# Editing a nanobody against a DUF3088 family protein

The target is a DUF3088 family protein from Bacteroidota, possibly just one domain of it. The site under study combines helices, loops and a short stretch of strand.

Target sequence: MALKATIHKDRLFLLNPNFKDERLGAESQFYFCPFNAMLEGVLHYYPELKDKLDITYVDFPRPRKPIIHFLGEENQGTPVLVLPSGQEHSTQLPVQQYRENRFIHGSEGIAAYLAEKYGIALIHP

Starting nanobody: QVQLQESGGGLVQAGGSLRLSCAASGSLSDFPEAGWYRQAPGKQREFVAISFGGILNSAGSVKGRFTISRDNAKNTVYLQMNSLEPEDTAVYYCNVDDGHRTYWGQGTQVTVSA

Predicted starting complex, target first:
């Protein structure tokens, strides 16, 4: 169950790198997620975004409680951005909704939203 | 935005085989991750097998006996279960994950008699 939360800045959830996934068989093998890594690169290119966003890092295993708080148990994927209450956005952006919270999954959609709102460069097709 | 339905469960004698199917209402090519999990009465749901980006693997407790496969043309995920043991008795669930959301089936009962 997600609690109603009022946020004033975009909330970006990212996945910590160097995680294990025992289901894949190599218990000593560490991984990183390329989609989260892309947004880390965006933050490196445009470090001013770090003052404009609330960035929360989660670890790989479920449950990812910080995300569940806003988006419920079935929407725990990263990267994901939760929009502030009342935020306007173009209809082309892939905004989804869970109860009172609007959000965007995935590095490409999030990058498009950041470009629209904060004026950074567009993701190259 | 996908619905999953498992089938192929039932009662089987120890040493027997079953093949479970998980039919998806949409395109499985949109889901790099698919898996099978099981839950016995009074226990937590546990990992059984995964198909993720071309990697196929099974949990240690069923390795060599259970094999996951997928057929994207039929939008179906399979679990071949051989050399069944009473300890394999559980409700079996399939799932798929597109990196954003996890979708679960409703489960199918497998009962293995001694």
């Amino acid at each position: 169950m997600a609690l109603k939360a009022t946020i004033h800045k975009d909330r970006l959830f990212l996945l910590n790198p160097n995680f294990k996934d025992e289901r894949l068989g190599a218990e000593s093998q560490f991984y990183f997620c390329p989609f989260n890594a892309m947004l880390e690169g965006v933050l490196h290119y445009y470090p001013e975004l770090k003052d404009k966003l609330d960035i929360t890092y989660v670890d790989f295993p479920r449950p990812r409680k910080p995300i569940i708080h806003f988006l419920g148990e079935e929407n725990q994927g990263t990267p994901v951005l939760v929009l502030p209450s009342g935020q306007e956005h173009s209809t082309q952006l892939p905004v989804q909704q869970y109860r009172e919270n609007r959000f965007i999954h995935g590095s490409e959609g999030i990058a498009a939203y950041l470009a629209e709102k904060y004026g950074i460069a567009l993701i190259h097709p | 935005q996908v619905q999953l339905q498992e089938s192929g469960g039932g009662l089987v004698q120890a040493g027997g085989s079953l093949r479970l199917s998980c039919a998806a209402s949409g395109s499985l090519s949109d889901f790099p991750e698919a898996g099978w999990y099981r839950q016995a009465p009074g226990k937590q749901r546990e990992f059984v097998a995964i198909s993720f980006g071309g990697i196929l693997n099974s949990a240690g407790s069923v390795k060599g006996r259970f094999t996951i496969s997928r057929d994207n043309a039929k939008n179906t995920v399979y679990l071949q279960m051989n050399s069944l043991e009473p300890e394999d008795t559980a409700v079996y669930y399939c799932n798929v994950d597109d990196g954003h959301r996890t979708y679960w089936g409703q489960g199918t009962q497998v009962t293995v008699s001694a």

Numbering runs sequentially along each chain and follows no antibody scheme. At the start, the binder surrounds target Arg23 and Leu24 with Glu33, Tyr37, Phe47, Ile50, Phe52 and Asn57. Its third binding loop, CDR3, reaches target Arg62, Glu74, Gly77 and His105. All structures and binding effects here are computed, not measured.

1. What happens when we change aspartate 97 to tyrosine in the binder's CDR3? Predicted binding stays about level, so the starting design remains the current lead. A salt bridge to target Arg62 gives way to packing against target Gly77, and binder Arg101 lets go of target Glu74. The new packing may offset those losses.

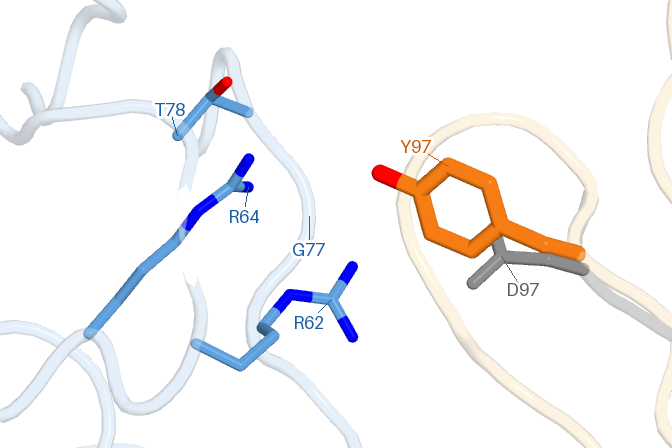
Aspartate 97 to tyrosine, with the old side chain gray, the new one orange, and target Arg62, Arg64, Gly77 and Thr78 blue. Each close-up shows one of several predicted models, with close polar atoms joined by dashes; only those that persist from model to model count as bonds in the text.

2. What about glutamate 33 to methionine, in CDR1? The edit is computed to be unfavorable. Glutamate forms a salt bridge with target Arg23, whereas uncharged methionine only grazes it, and binder Arg101 also loses target Glu74. The target's Arg23 seems to want a negative partner.

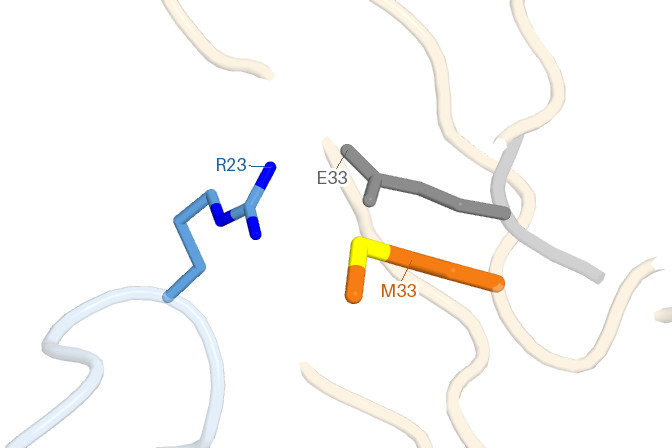
Glutamate 33 to methionine, beside target Arg23.

3. How does asparagine 57 to aspartate fare in CDR2? By the model, this mutant is far less likely to bind. Asparagine hydrogen-bonds to the backbone of target Arg23 and rests against Leu24. Aspartate has a similar shape but cannot donate a hydrogen bond, a possible cause, though the mutant cannot be placed reliably enough to check.

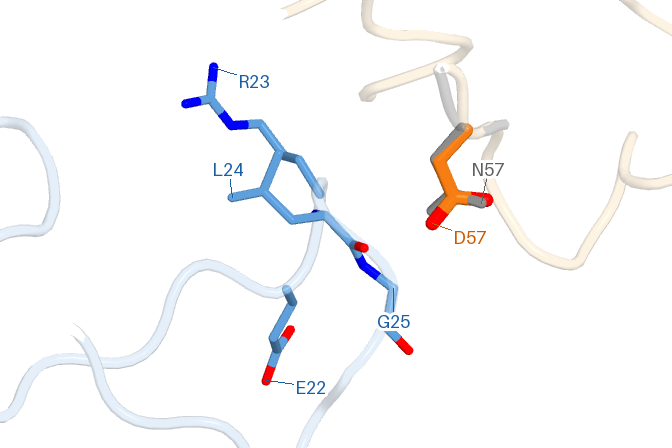
Asparagine 57 to aspartate, laid onto the earlier pose near target Glu22, Arg23, Leu24 and Gly25.

4. What follows from changing phenylalanine 52 to serine, also in CDR2? Binding becomes less likely, by the model. The ring lies against target Leu24, which small, polar serine scarcely reaches, so hydrophobic cover is probably lost. Binder Arg101 also stops packing against target Glu74.

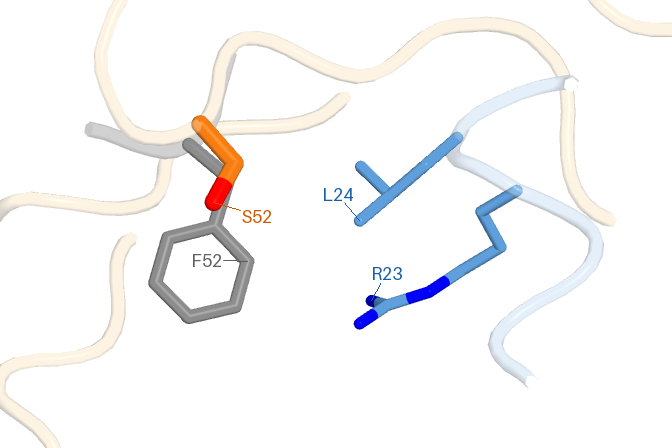
Phenylalanine 52 to serine, near target Arg23 and Leu24.

5. What if CDR3 takes both glycine 99 to serine and arginine 101 to isoleucine? The pair is computed to be unfavorable. Ser99 now meets target Phe35, Ile101 meets target His105, and binder His100 reaches target Gly106. These gains may not repay the lost salt bridge to target Glu74, but either edit could be responsible.

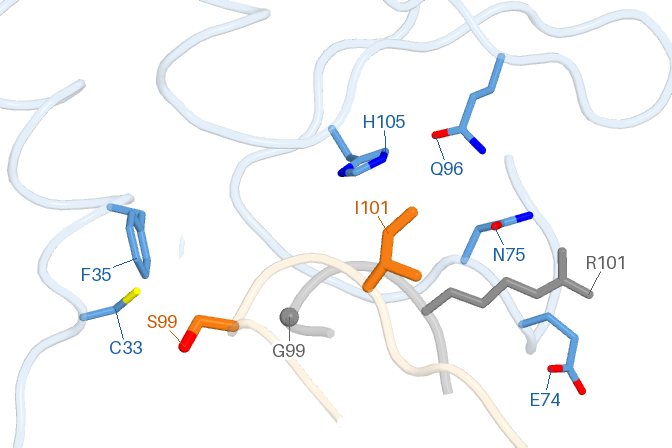
Glycine 99 to serine and arginine 101 to isoleucine, with target Phe35, Glu74 and His105.

6. And aspartate 98 to glycine with arginine 101 to glycine? This mutant is more likely to bind, by the model, and becomes the current lead. The glycines themselves make little contact, but the binder shifts. Its framework Arg45 takes over the salt bridge to target Glu74, its Pro32 settles against target Phe35, and its Gly99 gains a backbone hydrogen bond with target Ser107. Binder His100 gives up its hold on target Gly77 and His105. A less bulky, more flexible loop plausibly permits the new fit, though neither edit can be credited alone.

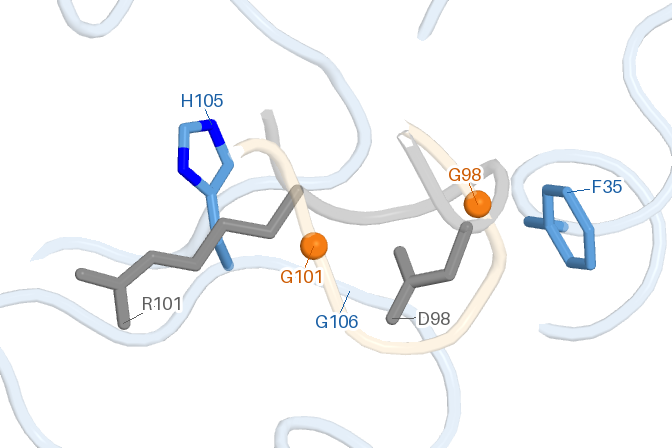
Aspartate 98 to glycine and arginine 101 to glycine, with the old binder laid onto the new pose by target Phe35, His105 and Gly106.

7. Where do phenylalanine 52 to leucine and glycine 98 to asparagine take us? Together they are computed to be unfavorable. Leucine keeps the contact with target Leu24, and asparagine, like glycine, only brushes target Phe35. Binder His100 gains packing against target Glu108, but binder Gly99 loses its backbone bond to that residue and binder Pro32 leaves Phe35, suggesting a disturbed loop fit.

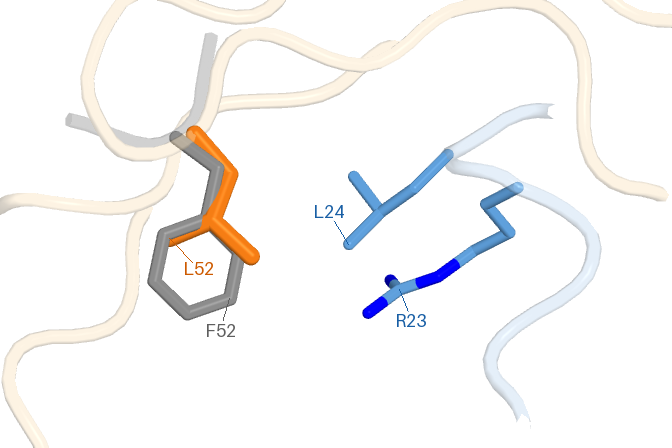
Phenylalanine 52 to leucine, next to target Arg23 and Leu24.

8. What comes of glycine 99 to phenylalanine plus histidine 100 to alanine? The computed effect is roughly neutral, and neither is kept. Phe99 retains the backbone bonds to target Ser107 and Glu108 while packing against both, and against target Phe35, Met38 and Ile123. Binder position 100 stays peripheral. The contacts do not explain why so much added packing earns nothing.

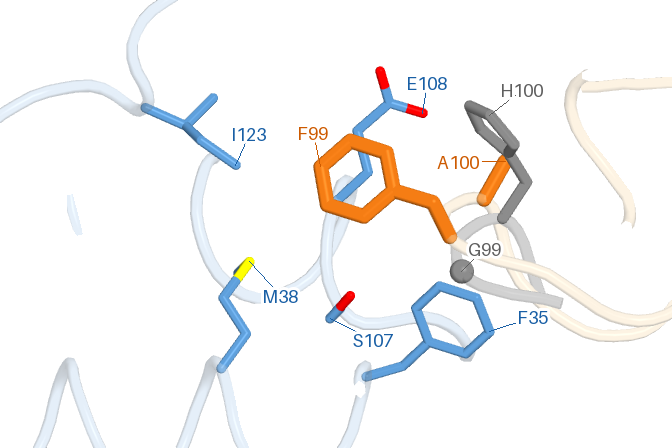
Glycine 99 to phenylalanine and histidine 100 to alanine, among target Phe35, Met38, Ser107, Glu108 and Ile123.

9. How about phenylalanine 52 to leucine with histidine 100 to glutamine? The combination is computed to be favorable, and both edits enter the current lead. Leu52 covers target Leu24 as the ring does, Gln100 still only skims target His105, Gly106 and Glu108, and binder Trp104 loses a hydrogen bond to the backbone of target Glu74. None of this accounts for the gain, but it casts suspicion on Asn98 in mutant 7.

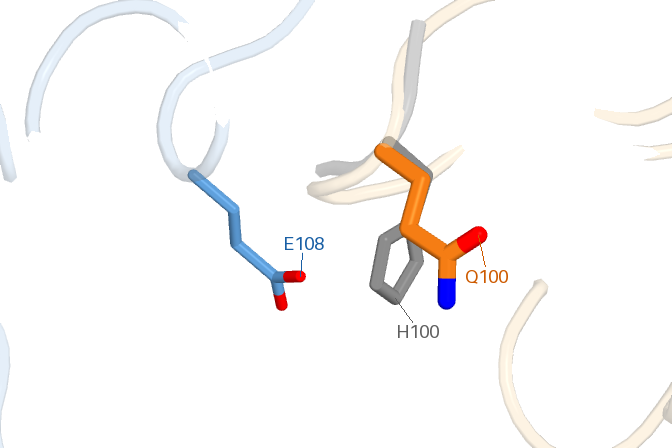
Histidine 100 to glutamine, near target Glu108.

10. What do proline 32 to tyrosine and threonine 102 to serine do? They make binding less likely, by the model. Tyrosine keeps proline's contact with target Phe35, and position 102 remains marginal. Binder Ile50 and Leu52, however, both lose their packing against target Leu24, perhaps because the larger CDR1 residue nudges them away.

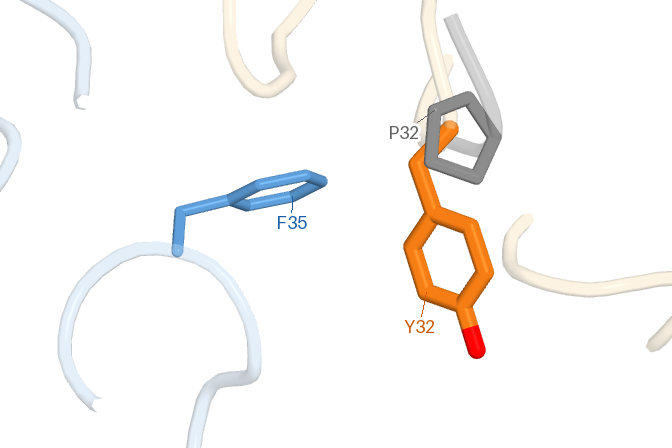
Proline 32 to tyrosine, beside target Phe35.

11. What is the effect of tyrosine 103 to glutamine? The prediction hardly moves, and the current lead stands. Neither residue holds a lasting target contact from this end of CDR3, and a new hydrogen bond from the backbone of binder Thr102 to target His105 brings no evident benefit.

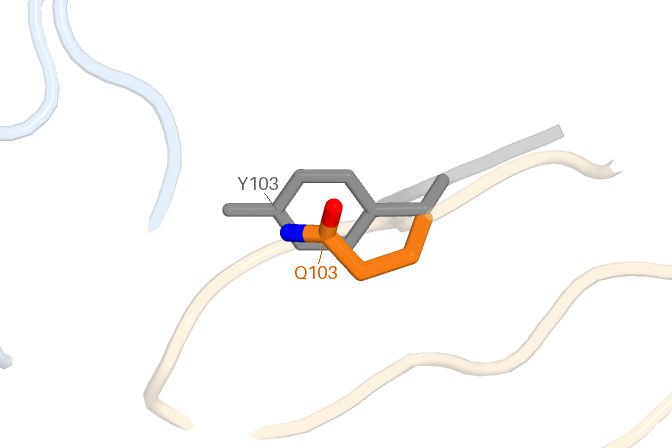
Tyrosine 103 to glutamine, with no target residue close enough to draw.

12. What if we combine glycine 98 to asparagine with glycine 101 to arginine? The result is computed to be strongly unfavorable. Asn98 only brushes target Phe35, and position 101 trades faint contact with target His105 and Gly106 for faint contact with Gln96. The binder shifts, breaking its Arg45 salt bridge to target Glu74 and its Gly99 bonds to target Ser107 and Glu108. That arrangement seems to need one or both glycines.

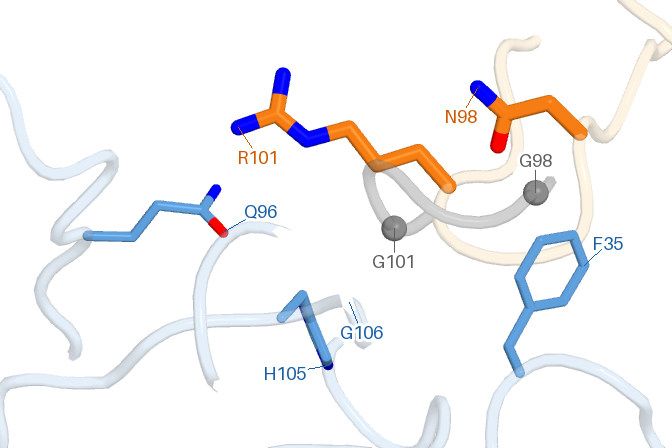
Glycine 98 to asparagine and glycine 101 to arginine, with target Phe35, Gln96, His105 and Gly106.

13. How does the design respond to threonine 102 to glutamate? It is more likely to bind, by the model, and this mutant becomes the current lead. Threonine merely grazes target Gly77 and His105, while the longer, negative glutamate forms a salt bridge with target Arg62, the likely source of the gain.

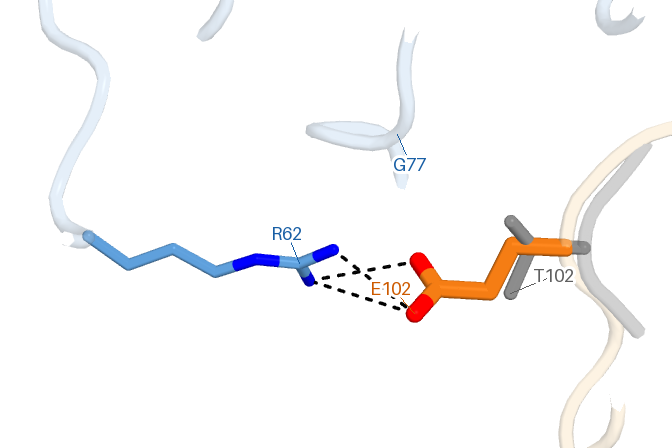
Threonine 102 to glutamate, near target Arg62 and Gly77.

14. And serine 58 to alanine with glutamate 102 to threonine? This pair is computed to be unfavorable. Position 58, in CDR2, has no persistent target contact either way, while threonine gives up the bridge to target Arg62. Given mutant 13, that loss is the probable cause.

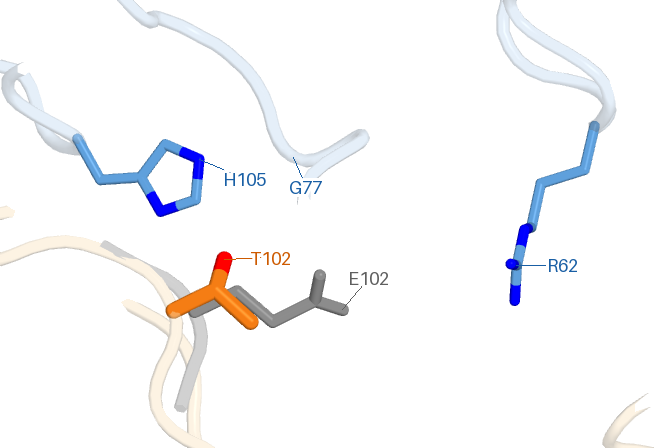
Glutamate 102 to threonine, with target Arg62, Gly77 and His105.

15. What happens with glutamate 33 to aspartate and glycine 101 to aspartate? Binding is far less likely, by the model, and no dependable pose emerges. The shorter acid at 33 might fall short of target Arg23, and an acid at 101 might crowd target His105 and Gly106, but both ideas are conjecture.

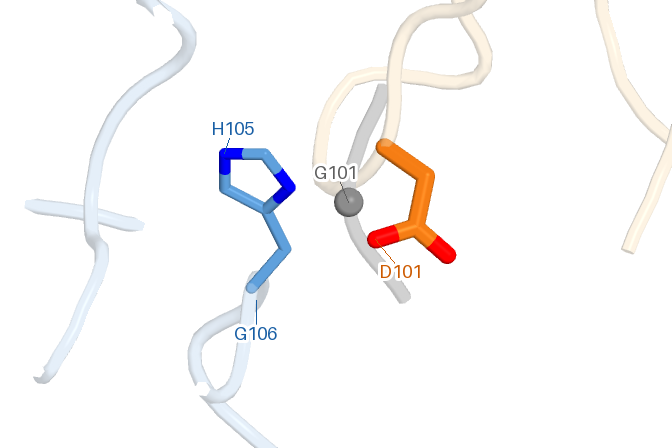
Glycine 101 to aspartate, by target His105 and Gly106.

16. What should we expect from isoleucine 50 to tryptophan with glycine 99 to tyrosine? This mutant is computed to be highly unfavorable. Trp50 still lies against target Arg23 and Leu24, and Tyr99 keeps its backbone bonds while adding packing with target Pro34, Phe35, Met38 and Glu108. Other contacts form too, but binder Leu52 loses target Leu24. Since a ring at 99 is tolerated in mutant 8, crowding by tryptophan is the likelier, unproven, explanation.

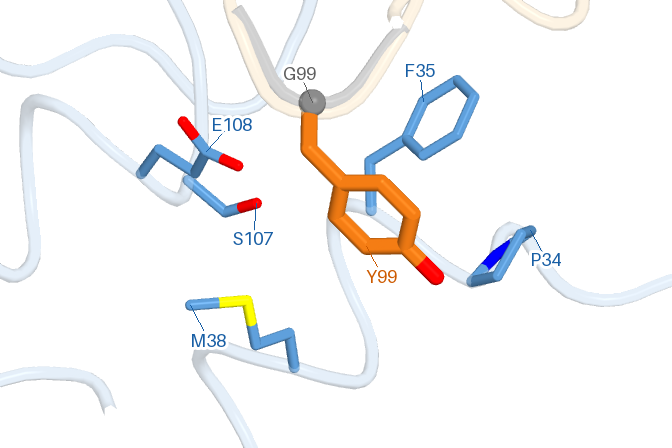
Glycine 99 to tyrosine, among target Pro34, Phe35, Met38, Ser107 and Glu108.

17. How do leucine 52 to methionine and glycine 101 to glutamate fare? By the model, they leave the design less likely to bind. Methionine maintains contact with target Leu24, and glutamate hardly reaches target His105. Binder Gln100 now engages target Phe35 and Ser107, but binder Pro32 loses Phe35 and binder Gly99 loses its backbone bonds to the target. A side chain at 101 may push the loop out of place.

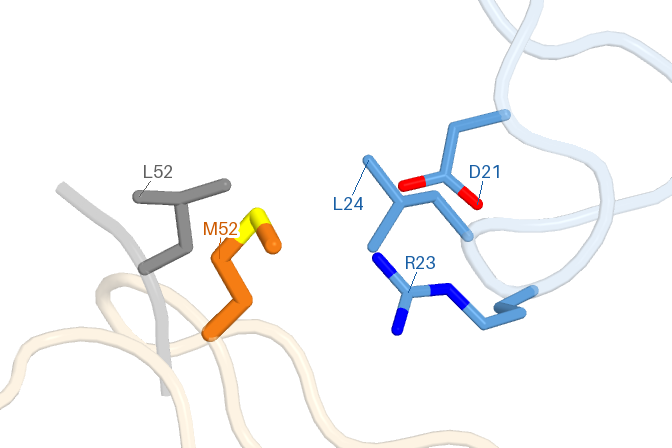
Leucine 52 to methionine, near target Asp21, Arg23 and Leu24.

The best design overall is mutant 13, which carries Leu52, Gly98, Gln100, Gly101 and Glu102. By the model, it is far more likely to bind than the starting nanobody, and its interface is predicted with confidence.

Final nanobody: QVQLQESGGGLVQAGGSLRLSCAASGSLSDFPEAGWYRQAPGKQREFVAISLGGILNSAGSVKGRFTISRDNAKNTVYLQMNSLEPEDTAVYYCNVDGGQGEYWGQGTQVTVSA

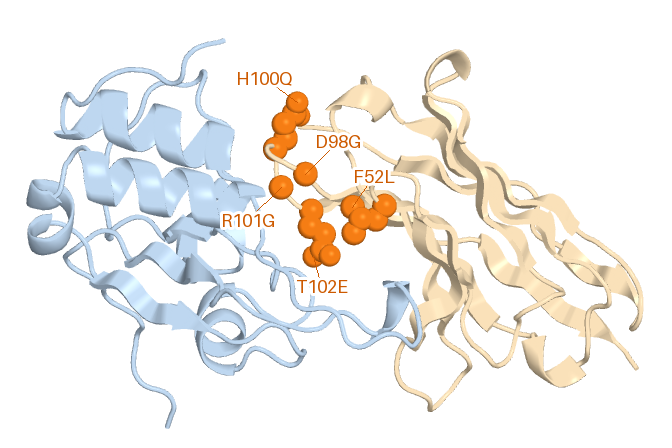
The final complex, with the target pale blue, the binder pale orange, and side chains that differ from the start as orange spheres.

So what does this target want? Around its Arg23, the predictions favor a binder with glutamate at 33 for a salt bridge, Tyr37 and Asn57 for hydrogen bonds, and Phe47 and Ile50 for packing. Over target Leu24, they favor Ile50 together with a hydrophobic residue such as leucine at 52. Elsewhere they favor binder Pro32 against target Phe35 and two charge pairs, binder Arg45 with target Glu74 and binder Glu102 with target Arg62. Glycines at 98 and 101 appear to let the backbone at 99 bond to target Ser107 and Glu108.

The predictions argue against removing the charge at 33, placing aspartate at 57, or shrinking 52 to serine. Less certainly, because the edits come in pairs, they discourage tryptophan at 50, tyrosine at 32, and restoring side chains at 98 or 101. Extra contacts alone do not reliably improve predicted binding.